Substitutions in an antibody Fv modelled against general stress protein CsbD

The target is general stress protein CsbD from Emticicia, or possibly one domain of it.

Target sequence: MNREQLKEEWKVQKSKLLKKFSVLTEDDLFFREGHKDEMLERLQLILGKNKEELIMVFDAINQKQAKA

Starting Fv, numbered sequentially along VH and along VL: VH: EVQLVESGGGLVQPGGSLRLSCSASGFTFNIHAMHWVRQVPGKGLVWISFTNSYGSSTAYADSVRGRFIISRDNAKNTLYLEMNNLRGEDTAVYYCARDAWGGLDWGQGTLVTVSS VL: DIQLTQSPDSLAVSLGERATINCKSSQSLFRPFLLSNSLNWYQQRPGQPPRLLIHWASTRASGVPDRFSGSGFGTDFTLTITSLQAEDVAIYYCQQDYSTSFTFGQGTKLEIK

All structures and binding outcomes described here are computed predictions, not measurements.

1. Changing VL threonine 59 to tyrosine, in CDR-L2, leaves predicted binding essentially unchanged. The threonine only grazes target Gly34, whereas the ring rests against both Glu33 and Gly34. VH Phe50 meanwhile loses target Glu52. The starting design remains the reference.

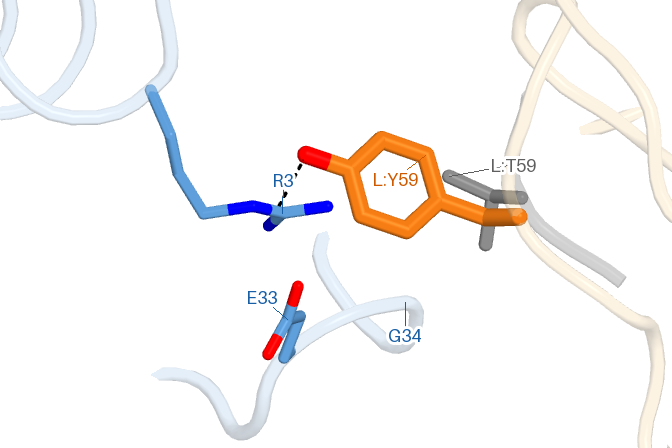
VL threonine 59 to tyrosine near target Glu33 and Gly34, with the old side chain gray, the new one orange and target residues blue. These views use one predicted model apiece and draw its polar contacts as dashes; the text goes by what most predictions agree on, which may be fewer bonds.

2. With VL phenylalanine 30 to isoleucine and VL serine 36 to arginine, both in CDR-L1, predicted binding is weaker. Phe30 lies against target Met1 and Ser36 brushes target Lys36, but neither replacement keeps a stable contact. VL Pro32 also loses its backbone hydrogen bond to target Gln13. Either substitution could be responsible.

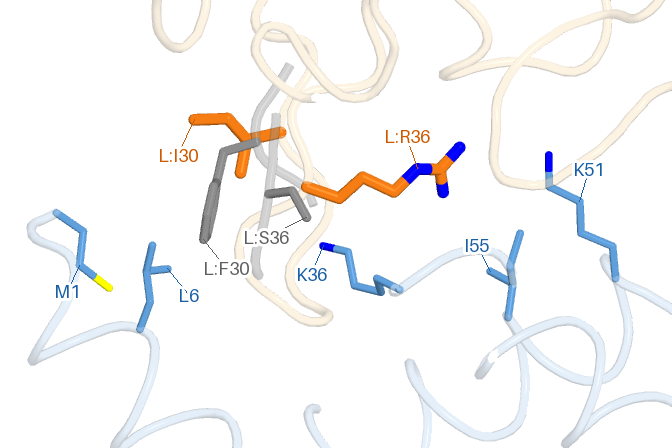
VL phenylalanine 30 to isoleucine and serine 36 to arginine, with target Met1, Leu6 and Lys36.

3. The mutant combining VL leucine 34 to phenylalanine with VL serine 36 to arginine is disfavored by the calculation. Phe34 meets target Leu40 and Phe58, and Arg36 reaches target Leu6, but the backbone hydrogen bond from Leu34 to target Lys36 disappears, as does the Phe30 contact with Met1. More hydrophobic contact evidently does not guarantee a better prediction.

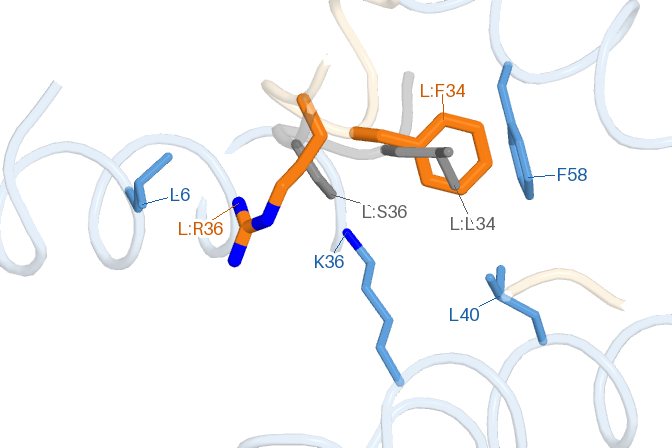
VL leucine 34 to phenylalanine and serine 36 to arginine, with target Leu6, Lys36, Leu40 and Phe58.

4. VH phenylalanine 50 to histidine, in CDR-H2, makes little difference to predicted binding. The smaller, more polar ring only skims target Glu52, against which the phenylalanine rests, suggesting that this contact contributes little. The reference stands.

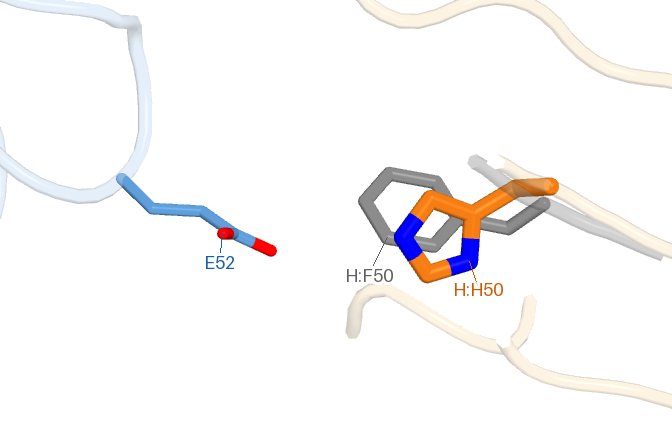
VH phenylalanine 50 to histidine beside target Glu52.

5. The modelled interface deteriorates on changing VH tryptophan 101 to leucine, in CDR-H3. In the reference, the indole lies against target Asp37, Leu40, Gln44, Lys51, Leu54 and Ile55 and hydrogen bonds to Gln44. The mutant yields no reliable binding mode. Leucine keeps the hydrophobicity but lacks the broad ring and the hydrogen-bond donor, which probably anchor the Fv on these helical residues.

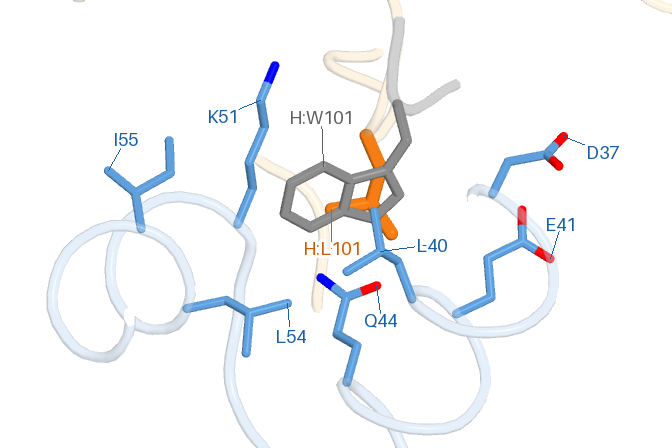
VH tryptophan 101 to leucine among target Asp37, Leu40, Gln44, Lys51, Leu54 and Ile55.

6. VH tryptophan 101 to glutamate, together with VL leucine 34 to glutamate, gives a far poorer predicted binder. The complex cannot be placed with any certainty. Glu101 would bring a negative charge to a partly hydrophobic site flanked by target Asp37 and Glu41, a plausible mismatch, although its effect cannot be separated from that of Glu34.

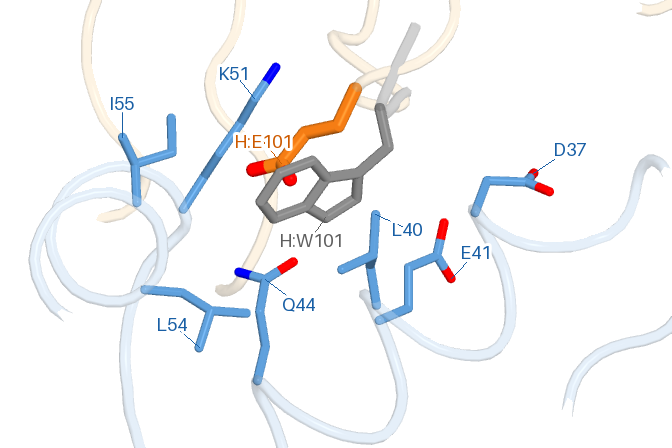
VH tryptophan 101 to glutamate, overlaid on the reference pose, with target Asp37, Leu40, Glu41 and Ile55.

7. Predicted binding is weaker for VH serine 53 to valine, in CDR-H2. Valine presses against target Asn50, which serine hardly reaches, but neighboring VH Tyr54 loses its packing against Asn50 and its hydrogen bond to target Glu53. A bulkier residue here may disturb how the loop sits.

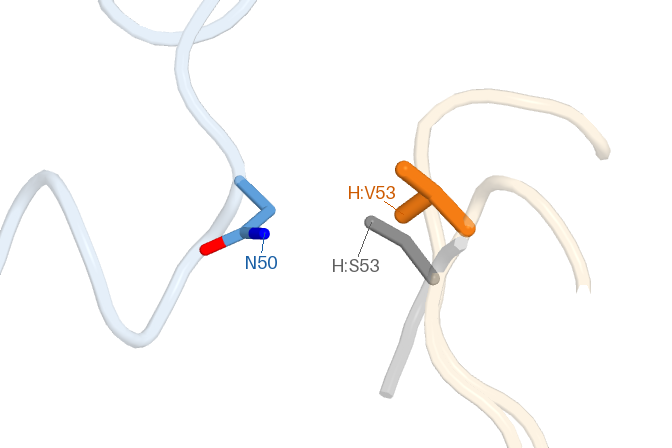
VH serine 53 to valine beside target Asn50.

8. The calculation strongly disfavors VH serine 53 to tyrosine paired with VL leucine 34 to arginine. No dependable pose emerges, so the new contacts are unknown. Crowding near target Asn50 and a positive charge near target Lys36 are both possible causes.

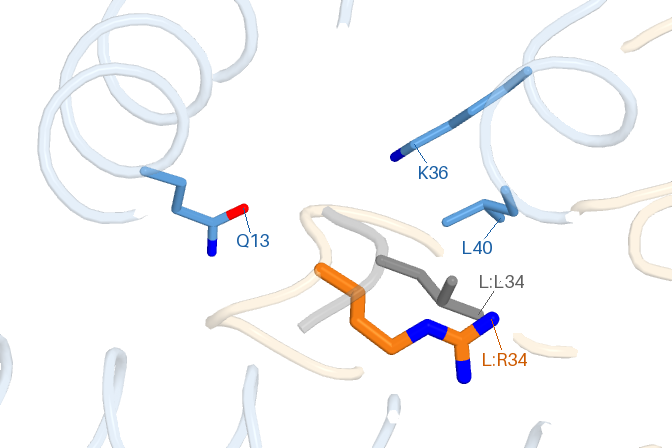
VL leucine 34 to arginine, overlaid on the reference pose, with target Gln13, Lys36 and Leu40.

9. VH aspartate 99 to glutamine, in CDR-H3, produces a poorer predicted binder. The aspartate forms a salt bridge with target Lys51, whereas the neutral amide makes only a glancing contact. Loss of the charge pair, beside the Trp101 site, is the likeliest explanation.

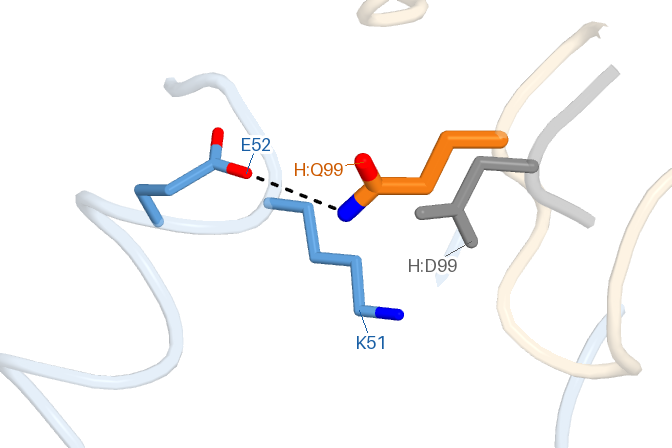
VH aspartate 99 to glutamine, with target Lys51 and Glu52.

10. Predicted binding holds about level with VH tyrosine 54 to glycine and VL proline 32 to threonine. Glycine gives up the tyrosine's packing and hydrogen bonds with target Asn50 and Glu53, while Thr32 preserves the backbone hydrogen bond to target Gln13. The tyrosine may matter less than its contacts suggest, unless the threonine compensates. Neither substitution is kept.

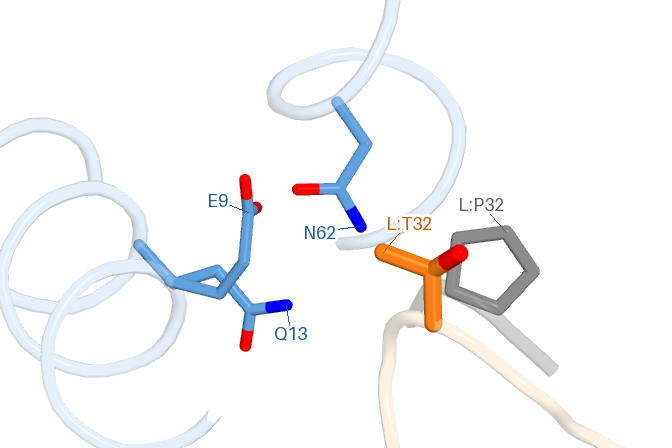
VL proline 32 to threonine, with target Glu9, Gln13 and Asn62.

11. On its own, VH tyrosine 54 to threonine is neither favored nor disfavored by the calculation. Threonine has no lasting contact with target Asn50 or Glu53, which supports the inference that the ring and its neutral hydrogen bonds are dispensable. The reference is unchanged.

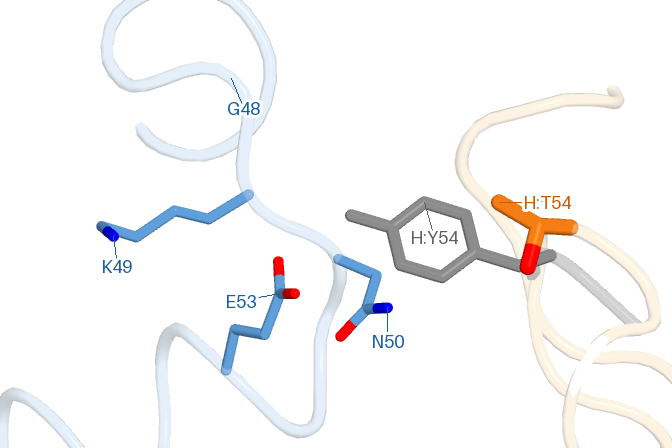
VH tyrosine 54 to threonine, with target Asn50 and Glu53.

12. VH serine 53 to arginine weakens predicted binding. Like valine, arginine lies against target Asn50, and VH Tyr54 loses its contacts with target Glu53. Since those contacts seem dispensable, their loss is more probably a sign of a displaced loop than the cause of the decline.

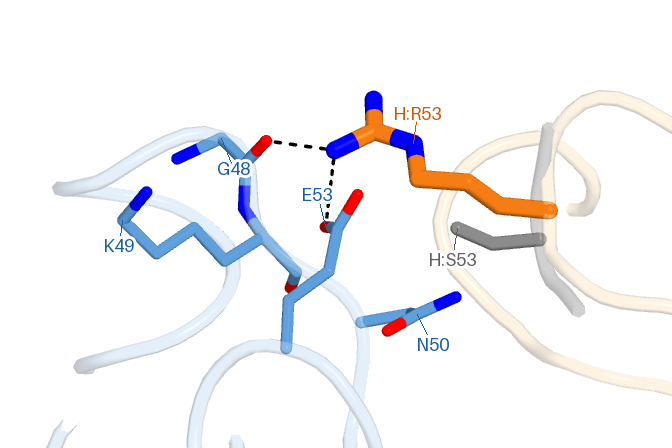
VH serine 53 to arginine near target Asn50 and Glu53, with the reference Fv overlaid on the mutant's pose.

13. With VL phenylalanine 30 to leucine and VL serine 36 to lysine, the modelled interface deteriorates sharply. No trustworthy arrangement of the complex is found. As in mutant 2, the ring beside target Met1 is removed and a positive charge is introduced near target Lys36, but the contacts cannot explain the steeper decline.

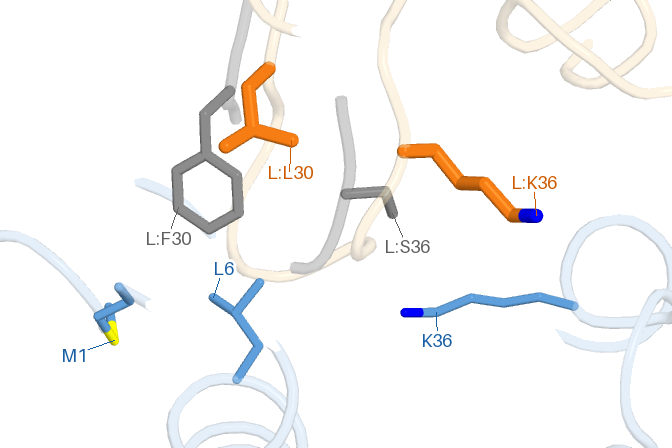
VL phenylalanine 30 to leucine and serine 36 to lysine, with target Met1, Leu6 and Lys36.

14. The mutant carrying VH serine 53 to threonine and VL leucine 34 to alanine is a poorer predicted binder. Thr53 gains packing and a hydrogen bond with target Asn50, and Ala34 retains the backbone hydrogen bond to target Lys36. Elsewhere, CDR-L1 loses its Phe30 contact with target Met1 and its Pro32 bond to target Gln13. The result fits a preference for serine at VH 53, although trimming the leucine may also contribute.

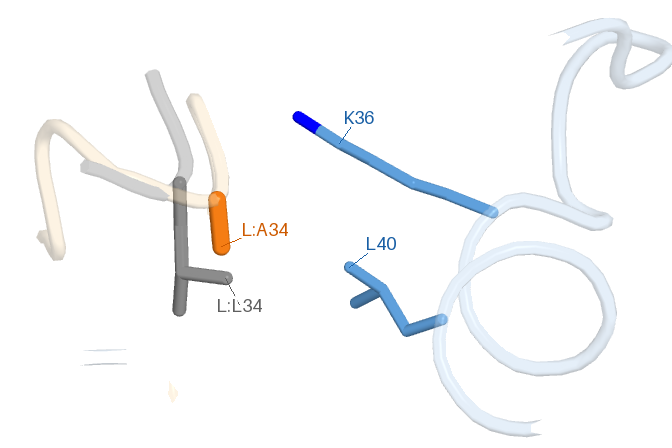
VL leucine 34 to alanine, with target Lys36 and Leu40.

15. VH glycine 102 to asparagine, in CDR-H3, strengthens predicted binding. Glycine makes no stable contact, whereas asparagine rests against target Asp37. VL His55 now meets Asp37 too, and VH Ser53 hydrogen bonds to target Asn50, although packing against target Glu41, Gln44 and Glu52 diminishes. A neutral polar side chain plausibly suits this acidic spot by adding contact without repulsion. The mutant becomes the reference.

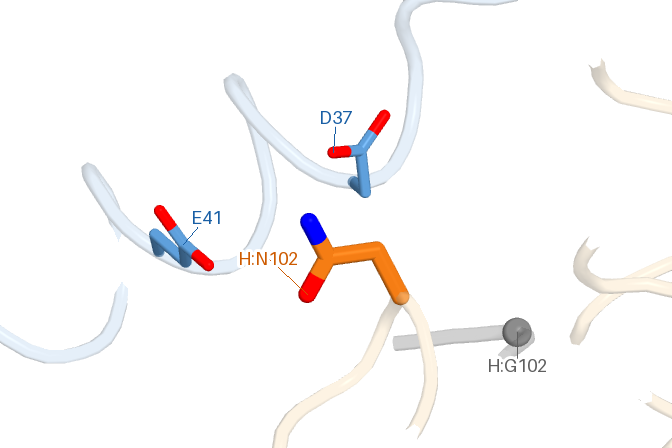
VH glycine 102 to asparagine, with target Asp37 and Glu41.

16. The modelled interface improves with VH isoleucine 31 to phenylalanine, in CDR-H1, and VL phenylalanine 33 to glycine, in CDR-L1. In the current reference Ile31 only skims the target, whereas Phe31 settles against target Leu45. Gly33 gives up contact with target Ile55 and Phe58 but forms a backbone hydrogen bond to Gln13, and VL Arg31 moves onto Ile55. Better hydrophobic reach in VH and a more flexible VL loop could each account for the gain. Both substitutions pass into the reference.

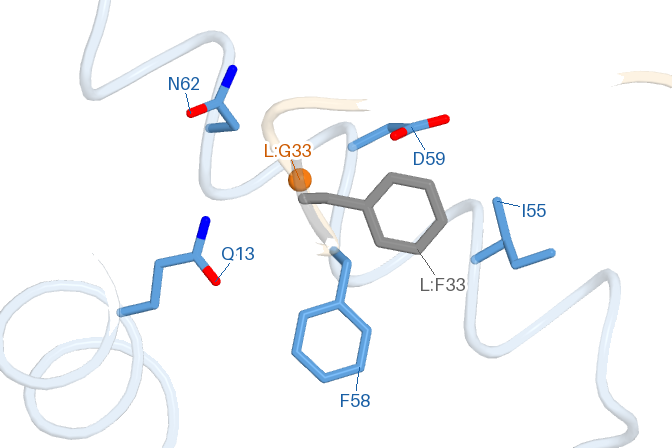
VL phenylalanine 33 to glycine, with target Gln13, Ile55 and Phe58.

17. VH tyrosine 54 to arginine is favored by the calculation. A salt bridge to target Glu53 replaces the tyrosine's hydrogen bond and packing. VH Phe31 extends its contact to target Glu41 and Gln44, and VL Leu34 meets target Leu40, while CDR-L1 releases target Gln13. Since glycine and threonine brought no gain in the earlier background, the charge is probably what helps. This mutant is the new reference.

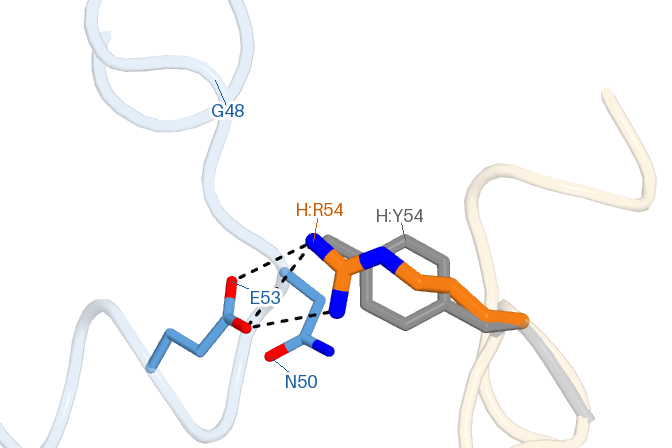
VH tyrosine 54 to arginine, with target Asn50 and Glu53.

18. Predicted binding is much weaker with VH serine 53 to arginine and VL phenylalanine 30 to proline. In the reference, Ser53 grazes target Asn50 and Phe30 lies against target Leu6; the mutant has no credible pose. Arg53 was already disfavored alone, and proline both removes the ring and constrains the backbone, so each may contribute.

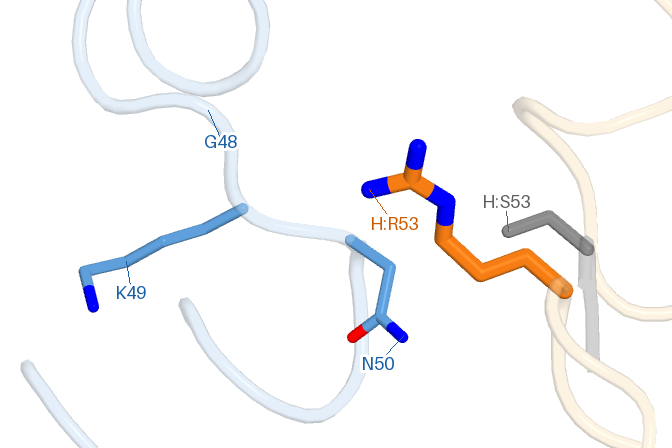
VH serine 53 to arginine, with target Gly48, Lys49 and Asn50.

The best design is mutant 17, a far better predicted binder than the starting Fv, with a confidently modelled interface. It carries VH isoleucine 31 to phenylalanine, tyrosine 54 to arginine and glycine 102 to asparagine, together with VL phenylalanine 33 to glycine.

Final Fv: VH: EVQLVESGGGLVQPGGSLRLSCSASGFTFNFHAMHWVRQVPGKGLVWISFTNSRGSSTAYADSVRGRFIISRDNAKNTLYLEMNNLRGEDTAVYYCARDAWNGLDWGQGTLVTVSS VL: DIQLTQSPDSLAVSLGERATINCKSSQSLFRPGLLSNSLNWYQQRPGQPPRLLIHWASTRASGVPDRFSGSGFGTDFTLTITSLQAEDVAIYYCQQDYSTSFTFGQGTKLEIK

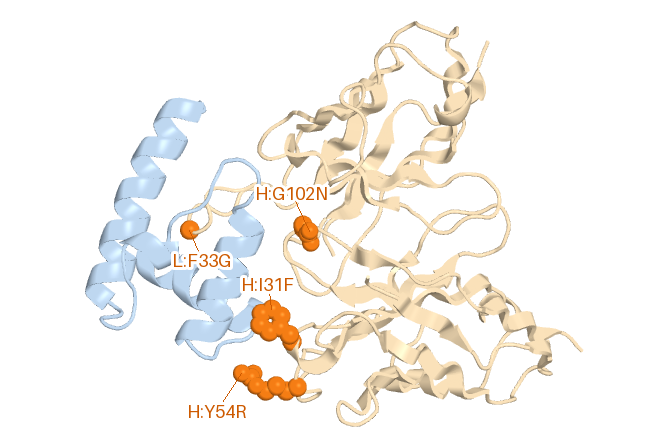
The final complex, with the target pale blue, the Fv pale orange and side chains that differ from the start as orange spheres.

The predictions favor a binder that covers the target's hydrophobic helical surface and complements the charges around it. At the center, VH 101 appears to need a large ring such as tryptophan, spanning target Leu40, Leu54 and Ile55 and hydrogen bonding to Gln44. Around it they favor an acid at VH 99 for target Lys51, a base at VH 54 for target Glu53, and a neutral amide at VH 102 against target Asp37. Phenylalanine at VH 31, on target Leu45, and glycine at VL 33 are supported only as a pair.

In the final model, VL Phe30, Leu34, Leu35 and Trp56 provide hydrophobic cover over target Leu6, Trp10, Leu40 and Phe58, and VL Arg31 forms a salt bridge with target Asp59. VH 50 and VL 59 tolerate the replacements tried, without predicted benefit.

The calculations argue against shrinking VH Trp101, neutralizing VH Asp99 or enlarging VH Ser53. Every mutant that replaces VL Phe30 or Leu34, or puts a positive charge at VL 36, is also disfavored, although none of these substitutions is tested alone.